# Mutating a minibinder against a bacterial adenylate kinase

The site on this adenylate kinase from Pseudomonadota posed a problem of mixed chemistry. Aromatic and aliphatic side chains lay among arginines and aspartates on a mostly helical surface, so a binder had to cover nonpolar groups while leaving charged ones with water or a suitable partner. All structures and changes in binding described here came from computation, and none was measured.

Target sequence: MRRVMIVGCPGAGKSMAARRLAEITGLPVIHLDRHYWLPGWVRPDPQAWRARVEELASQPRWIMDGNYGSTFAPRLSAADTLLHLDFSTFVCASRVLRRTLGGLGGRRGGELGDGCLERLDWPFFRFVLDYRRTHRNRDLEAMSGFAGNLLRFESPRQLESFLAALAARG

Starting binder, 72 residues: MEERIKKFEKALKNMSEKFEGIDIEELFEKYKKAVKNGDEGLKDFIMELLKSDDPKLRSFGIYFLDYIADNF

This is the structural model for those sequences.
């Protein structure tokens, strides 16, 4: 396990999985979202973005967190391992909502039904609810020829069990 | 399908005091309609609850999404 690609629904916990895997393996993490946006939240030219991902993927050791489906091909060519966080839409949406209201939005106060929901990014939340219907088939097709080790997790519990077992091996 | 409906009906009755002022029968009928329409029906019902003008229905929507995540 030297080059690990992590993909899955928004809200699945890809970034947390990447950080935990890095702690276990010592592999450096590349969060694609941090490389995508140009200054001022400007989207890059698509060819420039593809070239940037190819450059990042050419490094010998990495954990790459992010979907960016148009750049699957160079990452799949370079990866030896693919972690697919294939959770249900409702699990992912629930985690996004809880993170907004509880973990980051102060849910501990018990006042989550009113003011906290006004701060929810509704277009993003709808995007999460629709992600599996709009993206999963294309992602599965792109993965179908992957020659490395594909690990598909259908629940957060399956992912946690894998990470715990990997950590126990040292 | 029928087991999911019965399970939710029981869950609603157990939660009725926590969600006082909510029409439990109306919510149950909406749930049955949503389940009949599959995942898209559930998504629509979740959005309706979370975007409701009634803060009690918004709180119920948070609970409902967690319930669906655990049971679907």
């Amino acid at each position: 396990m030297r080059r690990v690609m992590i993909v899955g629904c928004p809200g699945a916990g890809k970034s947390m999985a990447a950080r935990r895997l890095a702690e276990i393996t010592g592999l450096p993490v590349i969060h694609l979202d941090r490389h995508y946006w140009l200054p001022g939240w400007v989207r890059p030219d698509p060819q420039a973005w593809r070239a940037r991902v190819e450059e990042l993927a050419s490094q010998p050791r990495w954990i790459m967190d992010g979907n960016y489906g148009s750049t699957f091909a160079p990452r799949l060519s370079a990866a030896d391992t693919l972690l697919h966080l294939d959770f249900s839409t409702f699990v992912c949406a629930s985690r996004v909502l809880r993170r907004t209201l509880g973990g980051l939005g102060g849910r501990r106060g018990g006042e989550l039904g009113d003011g906290c929901l006004e701060r929810l990014d509704w277009p993003f939340f709808r995007f999460v609810l629709d992600y599996r219907r709009t993206h999963r088939n294309r992602d599965l097709e792109a993965m179908s020829g992957f020659a490395g080790n594909l690990l598909r997790f259908e629940s957060p519990r399956q992912l946690e069990s894998f990470l715990a077992a990997l950590a126990a091996r040292g | 399908m029928e087991e999911r409906i019965k399970k939710f009906e029981k869950a609603l009755k157990n939660m009725s005091e926590k969600f006082e002022g909510i029409d439990i029968e109306e919510l149950f009928e909406k749930y049955k309609k949503a389940v009949k329409n599959g995942d898209e029906g559930l998504k629509d019902f979740i959005m309706e609850l979370l975007k409701s003008d009634d803060p009690k229905l918004r709180s119920f929507g948070i609970y409902f999404l967690d319930y669906i995540a655990d049971n679907f």

The binder met the target through its third and fourth helices. Each step applied several mutations to the baseline, meaning the best design up to that point, and was compared with it.

## Step 1: L50A and L65T

L50A with L65T was predicted to be severely damaging, and the starting design remained the baseline. Binder L50, in helix 3, had rested against target L97, W122 and F125. From helix 4, L65 had covered target F90, A93, S94, L97 and F125. The variant could not be placed reliably, so its contacts were unknown. Both replacements were smaller and threonine added a hydroxyl, which probably left this nonpolar surface poorly covered.

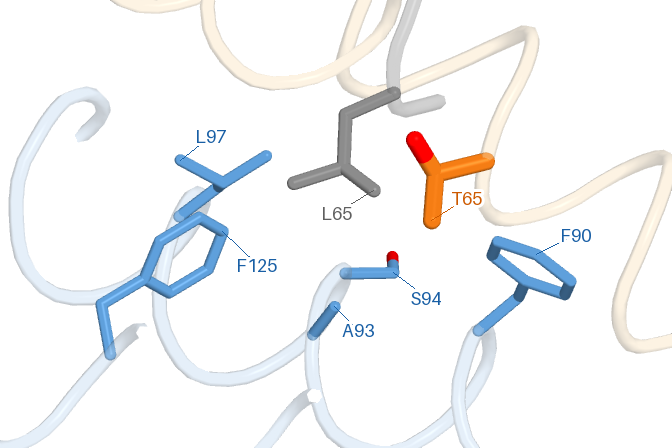
L65T beside target F90, A93, S94, L97 and F125, with the old side chain in gray, the new one in orange and target residues in blue. In every panel, a dashed line is a polar contact in that particular model; the text counts only contacts that most of the models share.

## Step 2: D39L and L50F

With D39L and L50F, computed binding went down sharply, and the pair was dropped. Binder D39 had lain against target F90, a plausible neighbor for leucine, and phenylalanine kept position 50 hydrophobic. Even so, no dependable pose emerged. A rigid ring may have fitted badly beside target W122 and F125, although the loss of the aspartate could also have mattered.

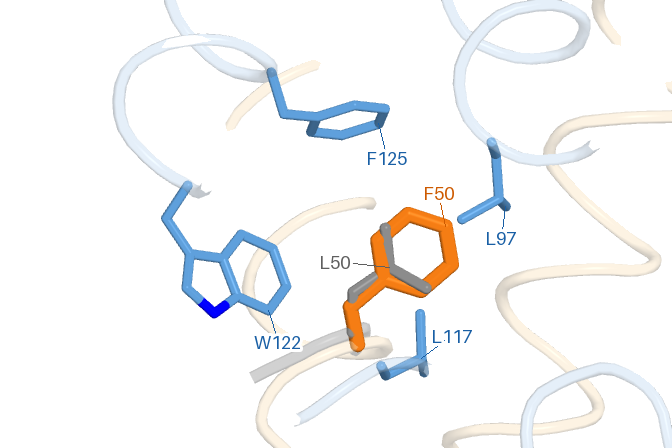
L50F with target L97, L117, W122 and F125.

## Step 3: D44E and I68L

The combination of D44E and I68L was predicted to be advantageous. Binder D44, in helix 3, had only grazed target R126, whereas the longer glutamate formed a salt bridge with it. In helix 4, L68 lay against target F90 as isoleucine had, while binder K43 lost its contact with that ring.

The extra reach of glutamate offered the most visible explanation, but leucine also suits a helix better than isoleucine does, and the two effects were not separated. Both mutations entered the baseline.

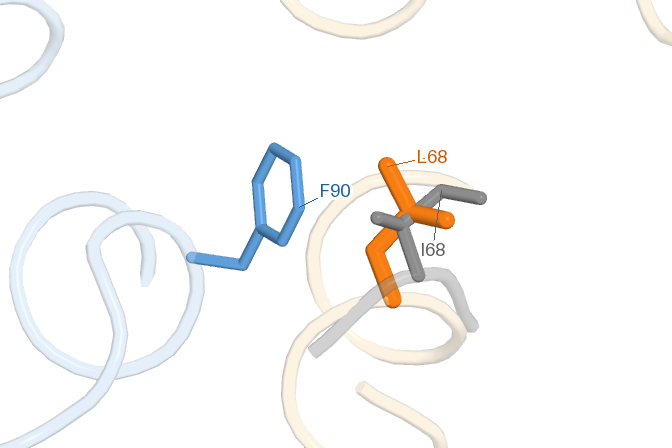
I68L next to target F90.

## Step 4: L42I and L50V

L42I and L50V together scored far below the new baseline and were discarded. Binder position 42 still touched target F90. At position 50, however, leucine had reached both W122 and F125 of the target, and valine reached only W122. Binder M47 also lost W122, while D39 and L65 lost F90.

New salt bridges joined binder E40 to target R126 and binder K43 to target D130, and binder I46 picked up target L129. These apparently could not make up for the poorer coverage of the aromatic rings.

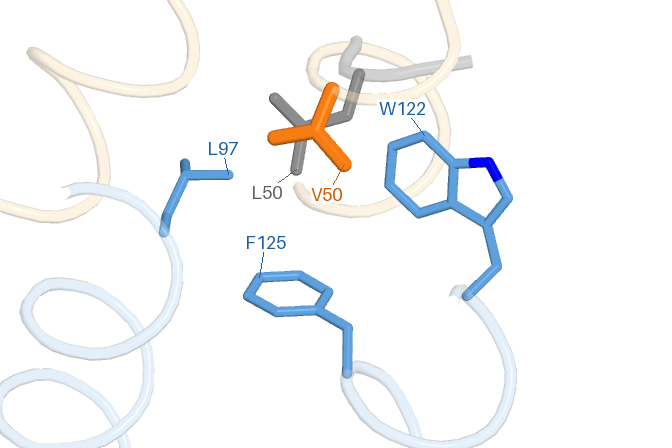
L50V with target L97, W122 and F125.

## Step 5: E17K, S59A and I62V

E17K, S59A and I62V were predicted to be tolerated, with no clear gain, so the baseline stood. Binder position 17, in helix 1, had no lasting contact with the target in either charge state. In helix 4, alanine gave up the faint contact of S59 with target L112. V62 kept the same partners as isoleucine, target L97, L101 and L112, suggesting that this leucine cluster could accept a slightly smaller branched side chain.

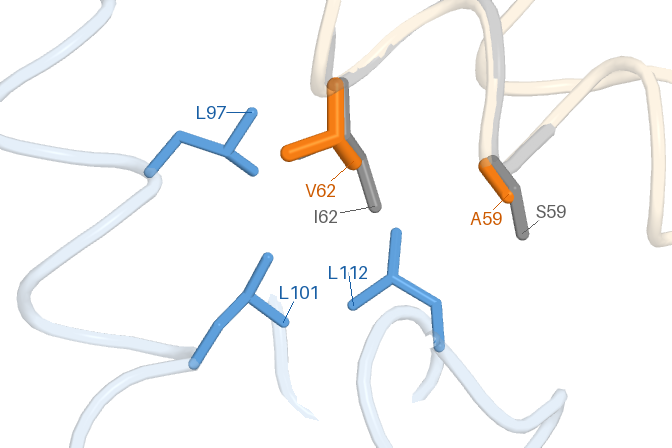
I62V and S59A near target L97, L101 and L112.

## Step 6: L50V and D70E

Pairing L50V with D70E made the modelled interaction much weaker, and neither was kept. Binder position 70 made no sustained target contact as either acid. V50 again held target W122 without reaching F125. As in step 4, binder M47 lost W122 and D39 lost F90, while E40 gained a salt bridge to target R126. The same pattern with a different companion mutation pointed to valine as the likely cause, being too short to span both rings.

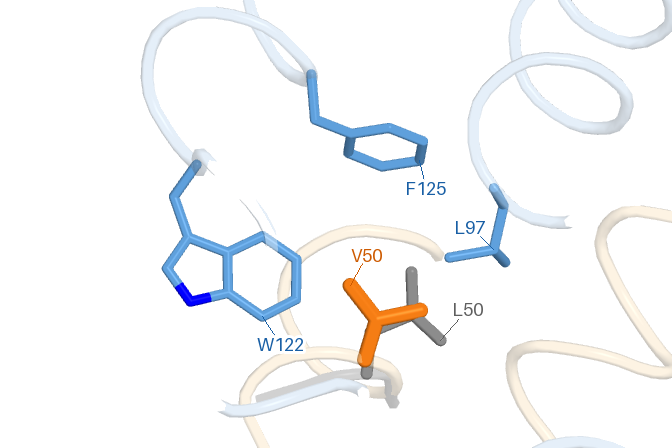
L50V among target L97, W122 and F125.

## Step 7: M47F, L68I and F72E

M47F, L68I and F72E brought a large predicted loss, leaving the baseline unchanged. Binder F47 retained methionine's partners, target W122, F125 and L129, and added R126. I68 still met target F90, but at the binder's C terminus, E72 only brushed the ring that F72 had leaned on. Elsewhere, binder D39 lost F90 and L65 lost target L97, although K43 regained F90 and I62 gained target L117.

Trading an aromatic neighbor of F90 for a carboxylate was a plausible cost. The stiffer side chain at 47 and the return to isoleucine at 68 may also have contributed.

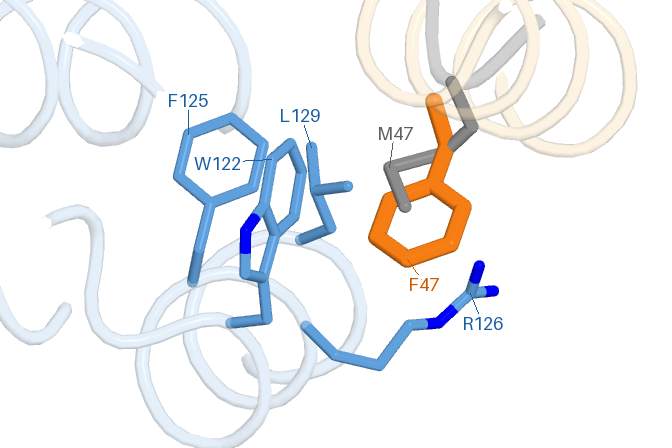
M47F with target W122, F125, R126 and L129.

## Step 8: M47Q, L68S and D70M

Computed binding fell steeply with M47Q, L68S and D70M, and the set was rejected. The model gave no trustworthy arrangement of the complex. Binder M47 had covered target W122, F125 and L129, L68 had touched target F90, and D70 had no regular partner. Glutamine is about as long as methionine but ends in an amide, and serine is small and polar, so hydrophobic contact was probably weakened in both helices.

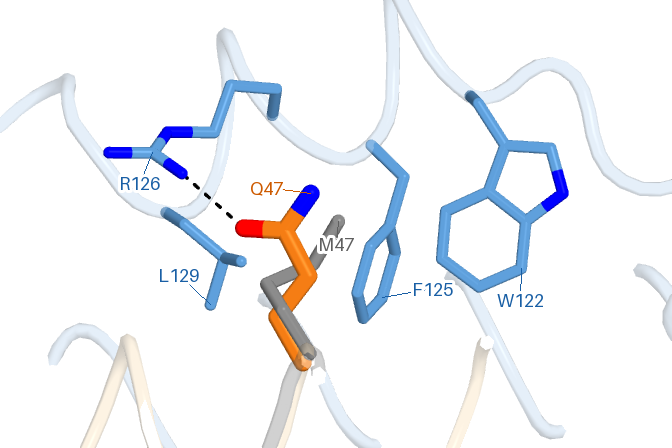
M47Q alongside target W122, F125, R126 and L129.

## Step 9: R58H, L65F and L68F

The variant carrying R58H, L65F and L68F scored far below the baseline and was set aside. Its pose was too uncertain to interpret. Binder R58 had formed a salt bridge with target D114 and lain against L117, roles that a shorter, mostly neutral histidine would struggle to fill. Binder L65 and L68 had both touched target F90, and two new rings there may have caused crowding.

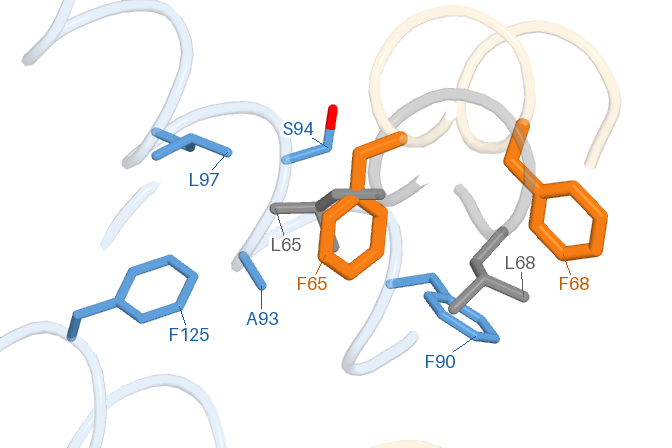
L65F and L68F with target F90, A93, S94, L97 and F125.

## Step 10: M1Q, D39E and I46L

The modelled interaction got stronger with M1Q, D39E and I46L. Binder E39, in helix 3, kept the contact with target F90 and added a hydrogen bond to T89, presumably helped by its extra methylene. L46 gave up isoleucine's contact with F90 and only skimmed target L129. Position 1 had no persistent target contact before or after.

Binder K43 now lay against F90 and formed a salt bridge with target D130, and I62 reached target L117. The predicted gain may therefore have reflected a small resettling of the interface as well as the new hydrogen bond. No single mutation could be credited, and all three joined the baseline.

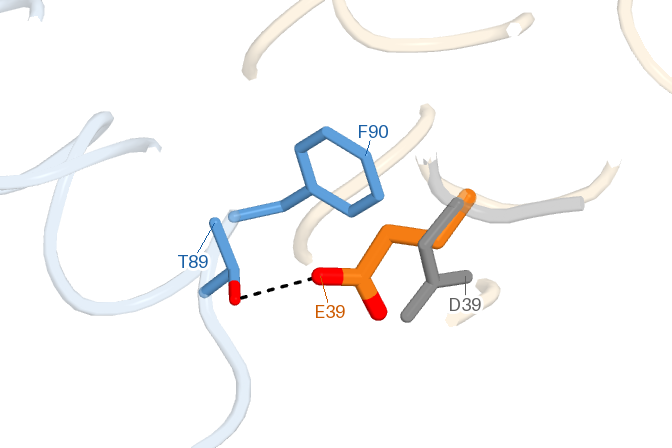
D39E beside target T89 and F90.

## Step 11: E44Y and D66K

E44Y with D66K was predicted to be damaging and was not carried forward. Y44 lost the salt bridge to target R126 and found no stable replacement. Binder D66, in helix 4, had hydrogen-bonded to target S94 and paired with R98, whereas lysine made only a glancing contact with S94. Each mutation removed an acid facing a target arginine, which probably explained the decline.

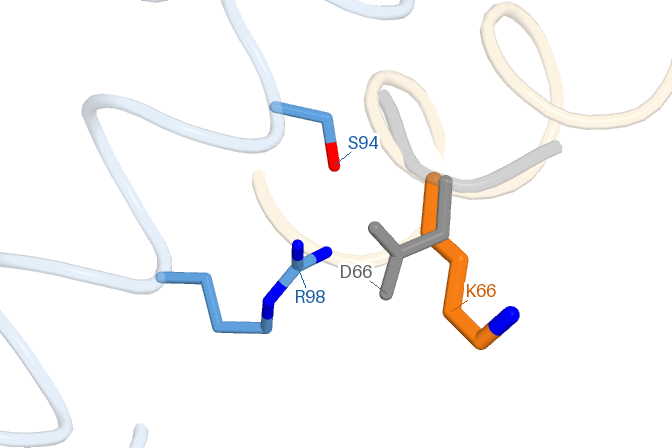
D66K near target S94 and R98.

## Step 12: I22L, K51Q and S59A

I22L, K51Q and S59A left computed binding essentially level, and the baseline was retained. Binder position 22, in a loop, stayed out of regular contact with the target. Q51 lay against target W122 as lysine had, probably because both offer methylene groups to the ring. A59 shed the marginal contacts of serine with target L112 and D114, at no evident cost.

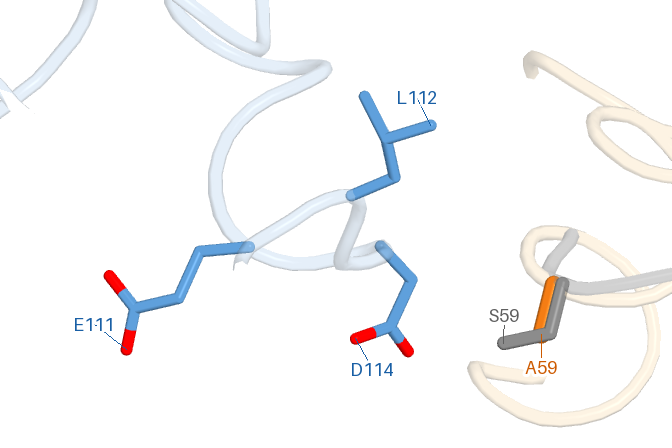
S59A with target E111, L112 and D114.

## Step 13: E40F, E44D and D66P

A large predicted loss followed E40F, E44D and D66P, and none was adopted. No convincing bound pose was found. In the baseline, binder E40 had paired with target R133 despite sitting close to D130, E44 had paired with R126, and D66 had engaged S94 and R98. The mutations removed or shortened each of these acids. Proline also lacks a backbone amide hydrogen and may have distorted helix 4.

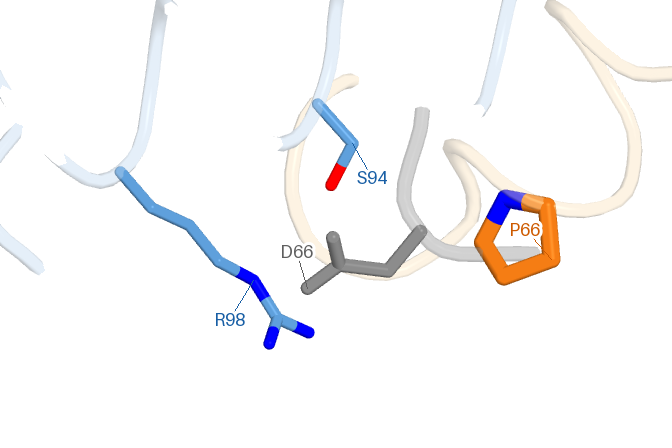
D66P, with the variant laid onto the earlier design's pose, beside target S94 and R98.

## Step 14: L65K, A69V and F72Y

With L65K, A69V and F72Y, the modelled interaction became much weaker, so the baseline held. Binder K65 kept target S94 and L97 but lost F90, A93 and F125, and it brought a positive charge close to target R98. Binder I62 lost target L97 and L117, although L50 gained L97. V69 still touched target F90 and V91, and Y72 still touched F90. Lysine was thus the likeliest culprit, being a cation on a largely nonpolar patch beside an arginine.

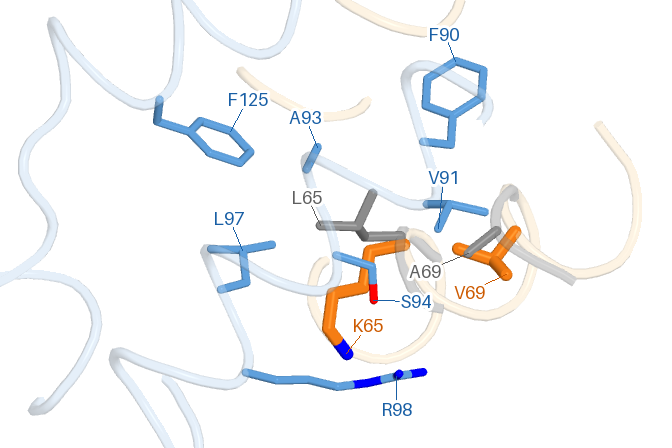
L65K and A69V with target F90, V91, A93, S94, L97, R98 and F125.

## Step 15: L50W and F72R

L50W and F72R were predicted to be strongly damaging and were not retained. Binder W50 kept leucine's partners, by then target L117, W122 and F125, and added L97. However, binder M47 lost target F125 and L129, and E44 lost its salt bridge to R126, suggesting that the bulky indole displaced neighboring parts of helix 3. R72 also gave up the contact with target F90, so the cost could not be assigned to tryptophan alone.

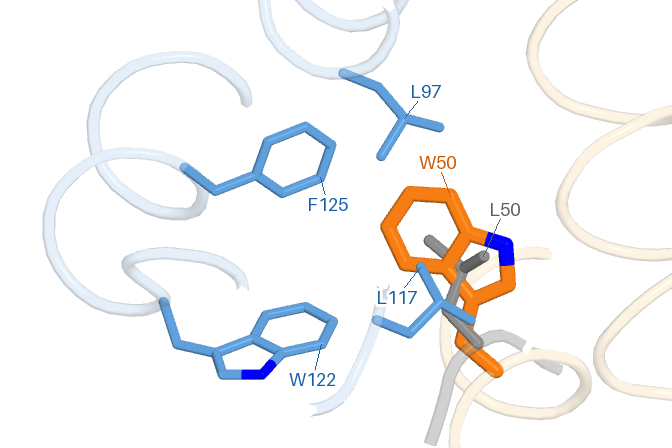
L50W against target L97, L117, W122 and F125.

## Step 16: E17K and K51Q

E17K and K51Q together scored about the same as the baseline and did not replace it. Binder position 17 again had no lasting target partner, and Q51 again preserved the contact with target W122. Neither position appeared to depend on its original charge.

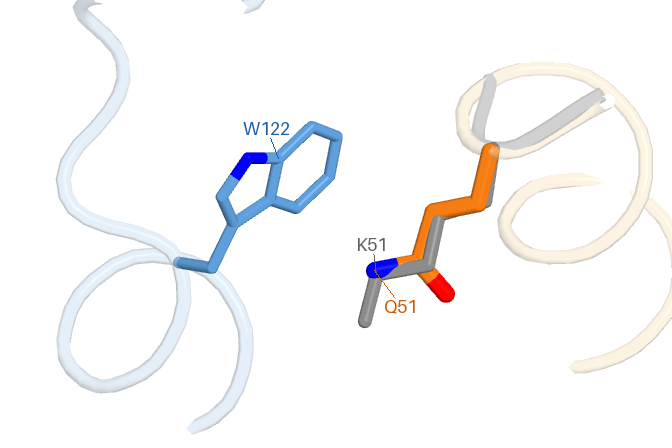
K51Q beside target W122.

## The resulting design

The best design was the one from step 10, carrying M1Q, D39E, D44E, I46L and I68L. It scored far above the starting binder, and its interface was predicted with confidence.

Final sequence: QEERIKKFEKALKNMSEKFEGIDIEELFEKYKKAVKNGEEGLKEFLMELLKSDDPKLRSFGIYFLDYLADNF

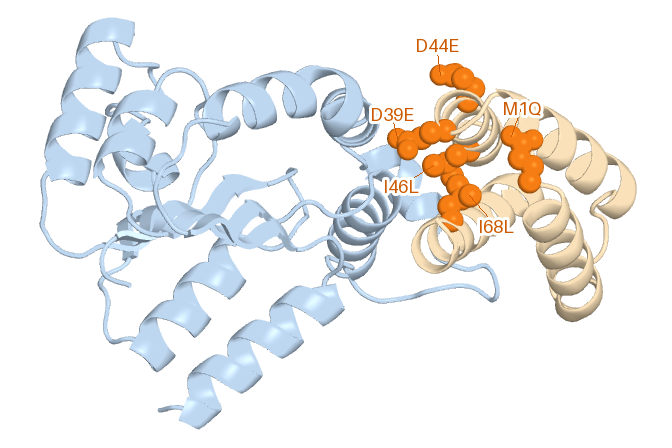
The whole final complex, with the target in pale blue, the binder in pale orange and side chains that differ from the start as orange spheres.

## What the target wants from a binder

The predictions favored medium-sized hydrophobic side chains at the center. Binder M47 and L50 covered target W122 and F125, and L65 spanned F90, L97 and F125. Every variant that altered one of these three showed a large predicted loss, although always in the company of other mutations. Binder L42, L68, A69 and F72 surrounded target F90, while isoleucine or valine at 62 suited the target's leucine cluster.

Around the rim, the predictions favored complementary polar groups with enough reach: binder E39 for target T89, E40 for R133, E44 for R126, and D66 for S94 and R98. Binder K43 paired with target D130 and hydrogen-bonded to the backbone of L129, and R58 paired with target D114. Binder positions 17, 22, 51 and 59 accepted the substitutions tried.

The modelled results argued against shrinking or enlarging the leucines at 50 and 65, putting polar groups at 47, 65 or 68, placing a charged side chain at 72, and removing the acids that faced the target's arginines. Extra contacts did not bring a predicted gain in variants that also lost coverage of the target's aromatic rings.